Side-chain changes in an antibody Fv directed at a phage SGNH hydrolase

The target is an SGNH hydrolase domain-containing protein from an uncultured Caudovirales phage.

Target sequence (residues cited without a prefix): MLECLIVGDSIAVGTSNVKMECESYAKSGINSSNWNKKYKDVNLKSEVVIISLGSNDYKGIDTEKEIKLLRNKVKASRVYWILPAIKPHVQDIVKKVAEENGDIILPITRLQKDGIHPSWAGYKELAEKAK

Starting Fv (heavy chain H: and light chain L:, each numbered sequentially): VH: QVQLVESGGNVVQPGRSLRLSCTASGFISKKDSQHWVRQAPDKGLEWVAIIFQKSDQMFYADSVKGRFTISRDNSKDTLYLQMNSLRAEDTAVYYCAKTPKKSGFSFTMDVWGQGTTVTVSS VL: DIQMTQSPSTLSASVGDRVTITCRASQSVKNYVAWYQQKPGKAPKLLIYKANTLYSGVPSRFSGSGSGTEFTLTISGLQPDDFATYYCQQGYDYATFGQGTKVEIK

Predicted complex (target, then binder):
Amino acid sequence: MLECLIVGDSIAVGTSNVKMECESYAKSGINSSNWNKKYKDVNLKSEVVIISLGSNDYKGIDTEKEIKLLRNKVKASRVYWILPAIKPHVQDIVKKVAEENGDIILPITRLQKDGIHPSWAGYKELAEKAK
Amino acid sequence: QVQLVESGGNVVQPGRSLRLSCTASGFISKKDSQHWVRQAPDKGLEWVAIIFQKSDQMFYADSVKGRFTISRDNSKDTLYLQMNSLRAEDTAVYYCAKTPKKSGFSFTMDVWGQGTTVTVSS
Amino acid sequence: DIQMTQSPSTLSASVGDRVTITCRASQSVKNYVAWYQQKPGKAPKLLIYKANTLYSGVPSRFSGSGSGTEFTLTISGLQPDDFATYYCQQGYDYATFGQGTKVEIK
């Protein structure tokens, strides 16, 4: 059984730099639809799974459909969603999907000046909270 | 045993560009992060930039953001620092260094190069 | 930026002395503090990481303590090889070095 797994976009990439015991399937700039395409054959079985997606979704993407598709493939004891710092519509979708599955929301408490990406300390806090 | 060797330091005028290189010899883990740290004459150490080898993610000190770019060429096992729009205050010895993935290091720098000197003056 | 303030700036000591260098962070850095030794013309060497953990190959006369905002490096039984400049560094949010403490022979 894999100890932990990190999936998603640039925020997942940054979190994987700090939480080094996790395997990662992450790419900077990726949207939820392209993530599902790129990683369609990956086994999402782990004790812990940490997900960051949605910050790069544009209006043509059905974010809820895409992240539910991902979530339905996940086999884990604990699932964490890193809440995007932007796009209130996406934030609401992530909260809804997490609630429906009994998953845990991790807010980003320390941001870089861009208001999107965690600072170095923000990444450390995400890694520490995602037990 | 890993050894890091910097090169490319020079005397240049303000506004010019310079590229520093850091070549590793010995065993280097693809999971280690790499840094540039500088030290102005008779001054302390100042962190400049980090690149995470695994994820190709980079962070910069505010003093160089937008002017300096850290990068790597995996085929040559070489770290670069591209320095544009150089200023007098960029005058320093530039060290490359690495942080091992080993638990508990917290982005500390266990292996350092010997440094290369950049002088920016009229 | 998290500032690291070292004291003293310069310290005169004799071989055999116990030397203590203090570093204060402008905000909590938990235990993400390292200590380095640097001699003139040479790169720094790592001594202590995670506030109190001795790096491999470093003599046991070096020790570190502290957490949060206050940290110390102690050299028990100073040796001739220990006359150097010492830097603290936080790695909690980016990396920031203290301004250094020069330990000189008296």

All structures and outcomes here are computed predictions, not measurements, and real binding may differ.

The first step changes L:Asp93 to Glu in CDR-L3. The aspartate hydrogen-bonds to the backbone of Trp120 and Ala121 and rests against Ala121. With this change, the binder is expected to bind far more avidly than the starting design. Glutamate keeps those contacts and adds a salt bridge to Arg110 and a hydrogen bond to Ser119, probably because its extra methylene brings the carboxylate within reach of these loop residues. This design becomes the template, the best so far and the basis for further changes.

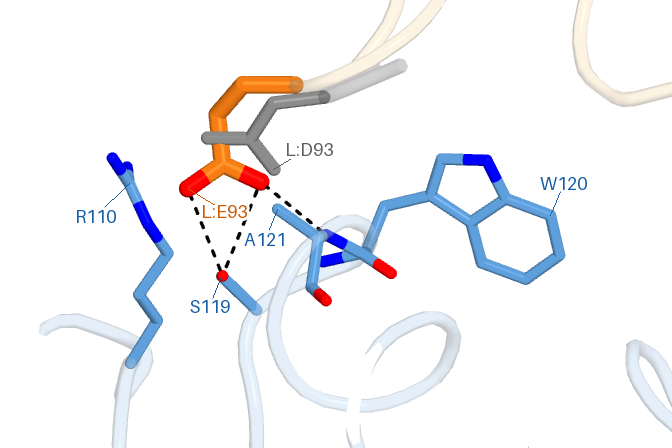
L:Asp93 to Glu, with the old side chain gray, the new one orange and target residues Arg110, Ser119, Trp120 and Ala121 blue. Dashes in these pictures mark polar contacts in a single prediction; the text follows the consensus of the predictions, so the two can differ.

The second step combines H:Asp56 to Tyr, H:Phe59 to Tyr and L:Tyr92 to Lys. In CDR-H2, H:Asp56 grazes Ser28 and H:Phe59 lies against Trp120 and Tyr123. In CDR-L3, L:Tyr92 touches Ala121, pairs with it backbone to backbone and hydrogen-bonds to Glu125. This binder is a much weaker predicted hit than the template. No reliable bound arrangement emerges, and the blame cannot be divided among the changes.

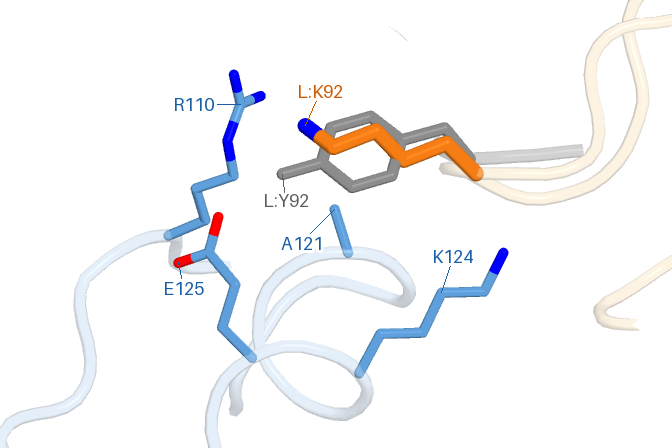
L:Tyr92 to Lys, drawn on the template's pose with Arg110, Ala121, Lys124 and Glu125.

The third step tries H:Phe59 to Tyr, L:Tyr32 to Phe and L:Tyr92 to Phe. L:Tyr32, in CDR-L1, leans on Lys124 and hydrogen-bonds to Glu128; the others start with the contacts just described. Were the binder to take on these changes, the predicted result would be weaker binding. H:Tyr59 leaves Trp120 and Tyr123 for Gln112, while the new phenylalanines still meet the target but lose the bonds to Glu125 and Glu128. The light-chain hydroxyls may well matter, though their effect is not isolated.

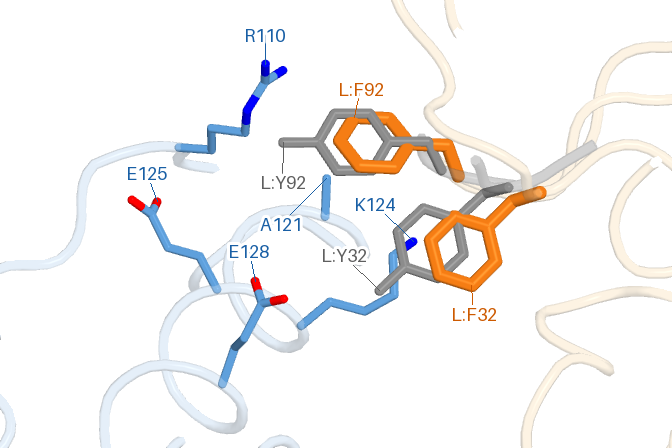
L:Tyr92 to Phe and L:Tyr32 to Phe, with Arg110, Ala121, Lys124, Glu125 and Glu128.

The fourth step changes only L:Tyr92, the partner of Ala121 and Glu125, to Thr. Per the model, this probably impairs recognition severely. The Fv can no longer be placed with confidence. A short, branched threonine presumably cannot both cover Ala121 and reach Glu125 as tyrosine does.

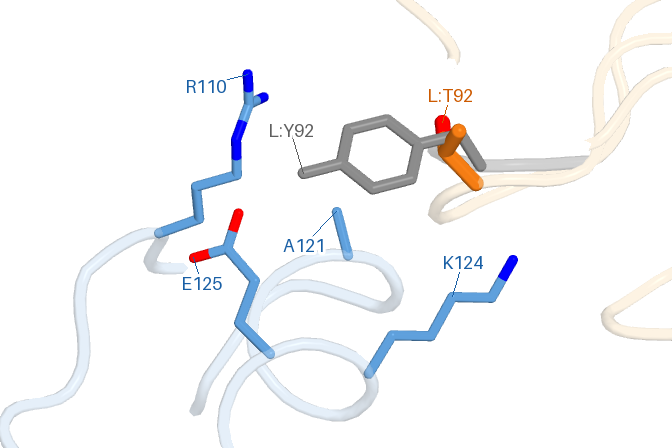
L:Tyr92 to Thr, overlaid on the template's pose beside Arg110, Ala121, Lys124 and Glu125.

The fifth step changes H:Lys31 to Tyr in CDR-H1. The lysine lies along Met20 and hydrogen-bonds to its backbone. In the calculation, the change appears to compromise binding. Tyrosine only brushes Met20, so the likely cost is a contact given up with nothing gained in return.

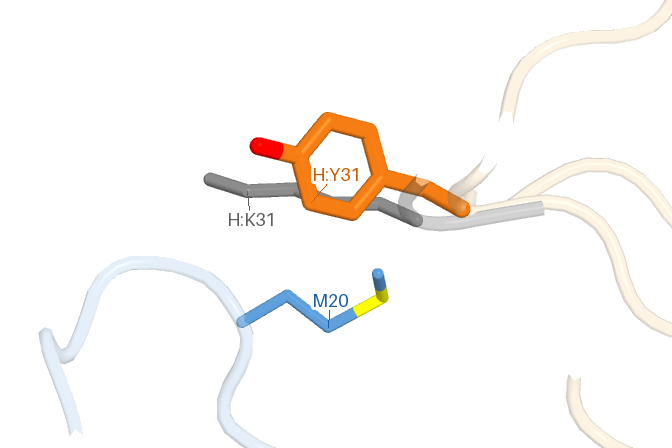
H:Lys31 to Tyr, with Met20.

The sixth step joins H:Lys54 to Gln, H:Phe59 to Asn and L:Gly91 to Pro. H:Lys54, in CDR-H2, just reaches Ser24, H:Phe59 meets Trp120 and Tyr123, and the backbone of L:Gly91, in CDR-L3, hydrogen-bonds to Lys124. As modelled, these changes make the Fv bind far worse. It has no dependable placement from which to read contacts. Removing an aromatic ring or constraining the glycine's backbone could each be responsible.

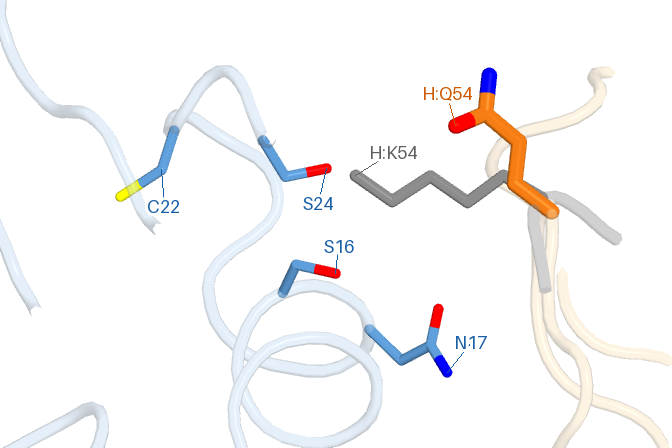
H:Lys54 to Gln, drawn on the template's pose with Ser16, Asn17, Cys22 and Ser24.

The seventh step changes H:Phe107, a CDR-H3 residue resting on Trp120, to Met. By prediction, this binder should hold the target less avidly than the template. Methionine still rests on Trp120 and adds no new interaction, so the contacts do not explain the decline.

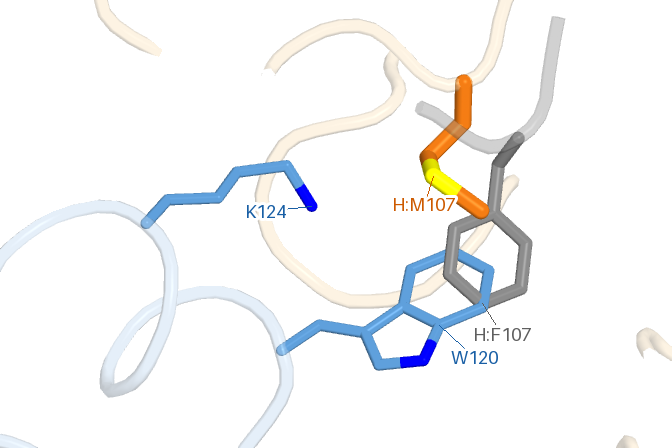
H:Phe107 to Met, with Trp120 and Lys124.

The eighth step combines H:Lys31 to Asn, H:Gln57 to Leu and H:Gly104 to Pro. H:Lys31 holds Met20, H:Gln57 in CDR-H2 hydrogen-bonds to Asn17 and Tyr123, and H:Gly104 in CDR-H3 skims Val18 and Met20. This binder is a stronger predicted hit than the template, and all three changes are carried forward.

Leucine nestles against Gly14, Asn17 and Tyr123, whereas the asparagine and proline make only glancing contact. Nearby, H:Phe52 gains Val18, H:Gln53 takes up Met20, and the H:Lys54 backbone bonds to Asn17. The salt bridge from L:Lys30 to Glu128 and the backbone pairing of L:Tyr92 with Ala121 are lost. A closer fit of CDR-H2 plausibly outweighs these losses and that of H:Lys31, but no single change can claim the credit.

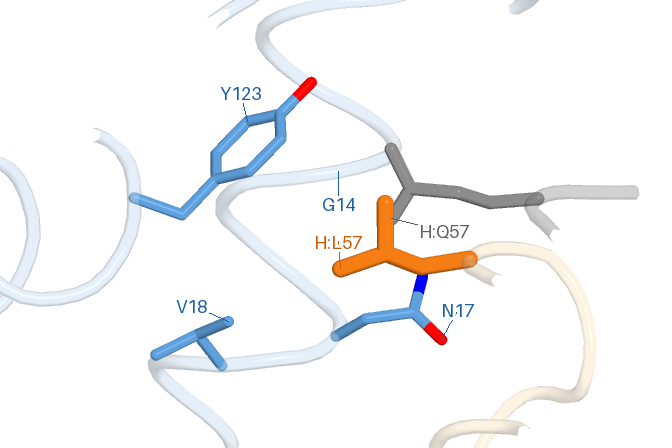
H:Gln57 to Leu, with Gly14, Asn17, Val18 and Tyr123.

The ninth step changes L:Ala95, which touches Trp120 from CDR-L3, to Glu. Were the binder to adopt it, the expected result would be reduced binding. Glutamate keeps the contact, but L:Lys30 loses a salt bridge to Glu125. A carboxylate with no countercharge may be poorly accommodated on this side of the indole ring.

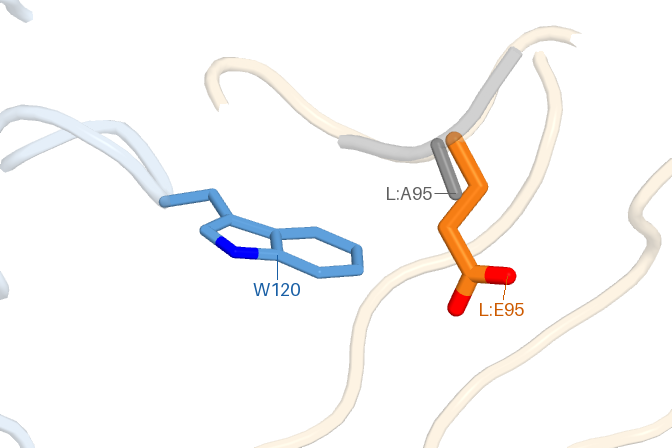
L:Ala95 to Glu, with Trp120.

The tenth step changes H:Asp56, which now sits against Val13, to Asn. Per the model, recognition probably suffers greatly. Asparagine finds no stable contact, H:Trp47 and H:Ile50 come away from Trp120, and H:Phe52 leaves Val18. Other residues gain contacts with Asn17, Met20 and Ser119, apparently without compensating. The heavy chain seems to shift, although the contacts do not show why removing this charge should move it.

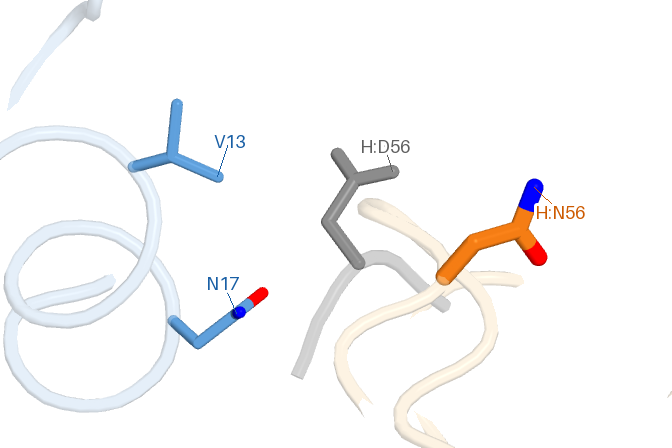
H:Asp56 to Asn, with Val13 and Asn17.

The eleventh step brings together H:Phe105 to Pro, L:Glu93 to Lys and L:Tyr94 to Asn. H:Phe105, in CDR-H3, touches Val18, Lys124 and Glu128; L:Glu93 engages Arg110, Ser119, Trp120 and Ala121; and L:Tyr94 flanks Trp120. In the calculation, binding appears badly compromised, and no trustworthy complex forms. Lysine would be expected to repel Arg110, but two aromatic side chains are removed as well, so the cause remains open.

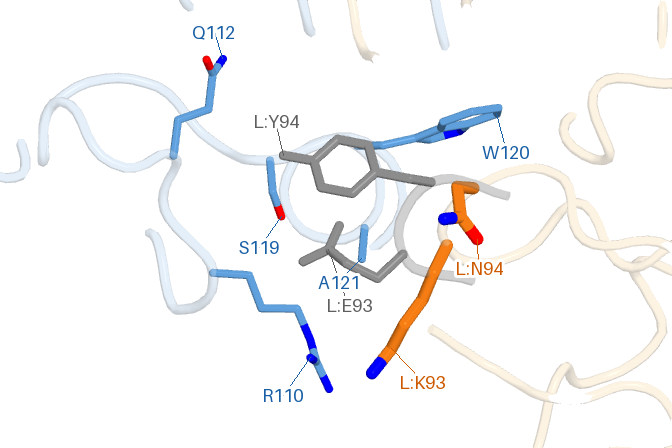
L:Glu93 to Lys and L:Tyr94 to Asn, with Arg110, Gln112, Ser119, Trp120 and Ala121.

The twelfth step changes H:Leu57, seated against Gly14, Asn17 and Tyr123, to Phe. As modelled, this makes the Fv bind worse. The ring keeps the same neighbours, and contacts appear elsewhere, including a salt bridge from H:Asp62 to Lys113. However, H:Trp47 and H:Ile50 lose Trp120, and H:Phe52 loses Val18. The larger side chain may prop the heavy chain away from the surface.

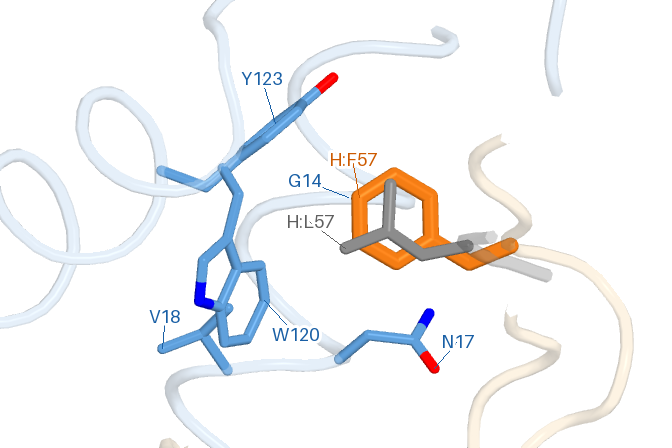
H:Leu57 to Phe, with Gly14, Asn17, Val18, Trp120 and Tyr123.

The thirteenth step changes H:Leu57, from the same seat, to Tyr. This binder is expected to bind far less avidly than the template. Tyrosine touches Gly14 and Tyr123 and hydrogen-bonds to the latter, but it gives up Asn17, and the same contacts with Trp120 and Val18 disappear. Bulk again seems the likely problem, and the added hydrogen bond does not make up for it.

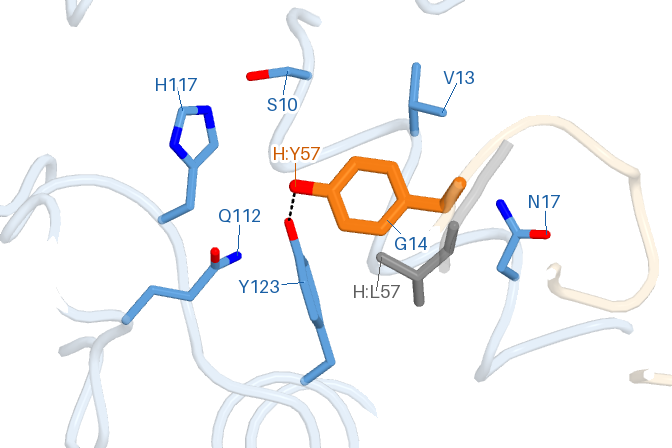
H:Leu57 to Tyr, with surrounding residues including Val13, Gly14, Asn17 and Tyr123.

The fourteenth step changes H:Phe107, which in this template only grazes Trp120, to Asp. The resulting binder is a stronger predicted hit, and the change is kept. Aspartate sits against Trp120 and forms a salt bridge with Lys124. Elsewhere, H:Lys54 bonds to Ser24, H:Asp56 bonds to Asn17 and L:Lys30 regains Glu128, while H:Phe59 loses Gln112 and Ser119. The gain probably reflects charge pairing with Lys124, which neither phenylalanine nor methionine can offer.

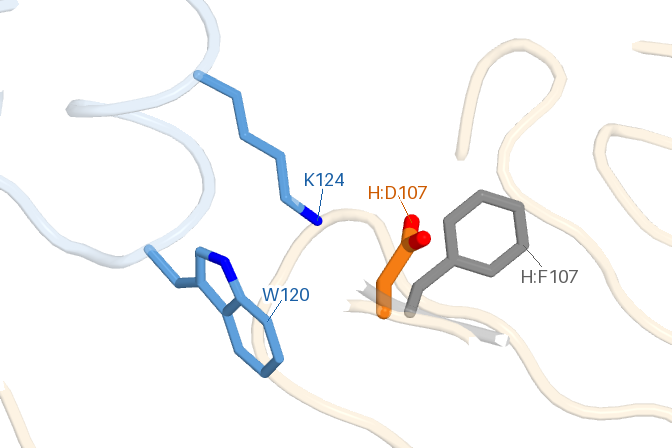
H:Phe107 to Asp, with Trp120 and Lys124.

This last design is the best overall, with a confidently modelled interface and far better predicted binding than the start. It carries L:Asp93 to Glu, H:Lys31 to Asn, H:Gln57 to Leu, H:Gly104 to Pro and H:Phe107 to Asp.

Final Fv: VH: QVQLVESGGNVVQPGRSLRLSCTASGFISKNDSQHWVRQAPDKGLEWVAIIFQKSDLMFYADSVKGRFTISRDNSKDTLYLQMNSLRAEDTAVYYCAKTPKKSPFSDTMDVWGQGTTVTVSS VL: DIQMTQSPSTLSASVGDRVTITCRASQSVKNYVAWYQQKPGKAPKLLIYKANTLYSGVPSRFSGSGSGTEFTLTISGLQPDDFATYYCQQGYEYATFGQGTKVEIK

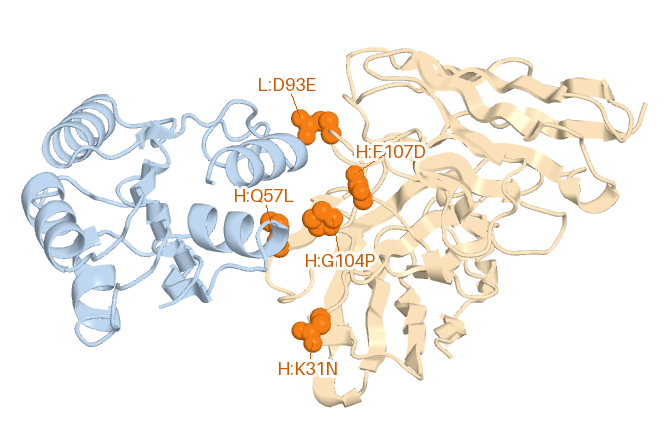
The whole final complex, with the target pale blue, the binder pale orange and the side chains that differ from the start as orange spheres.

The predictions favor a binder that surrounds Trp120 with aromatic and aliphatic side chains, here H:Trp47, H:Ile50, H:Phe52, H:Phe59 and L:Tyr94, and matches the charges nearby. Arg110 is best met by a long acidic side chain, L:Glu93, and Lys124 by H:Asp107 together with the CDR-L3 backbone. Glu125 and Glu128 are served by L:Lys30 and the hydroxyls of L:Tyr92 and L:Tyr32. Along the helix bearing Val13, Gly14 and Asn17, the favored residues are an acidic H:Asp56 and a moderately sized, nonpolar H:Leu57.

The predictions disfavor aromatic rings in place of H:Leu57, an amide for H:Asp56, threonine for L:Tyr92, glutamate for L:Ala95, tyrosine at H:31 and methionine at H:107. Replacing H:Phe59, L:Gly91, L:Tyr94 or H:Phe105, or reversing the charge of L:Glu93, also looks risky, although that evidence comes only from combined changes.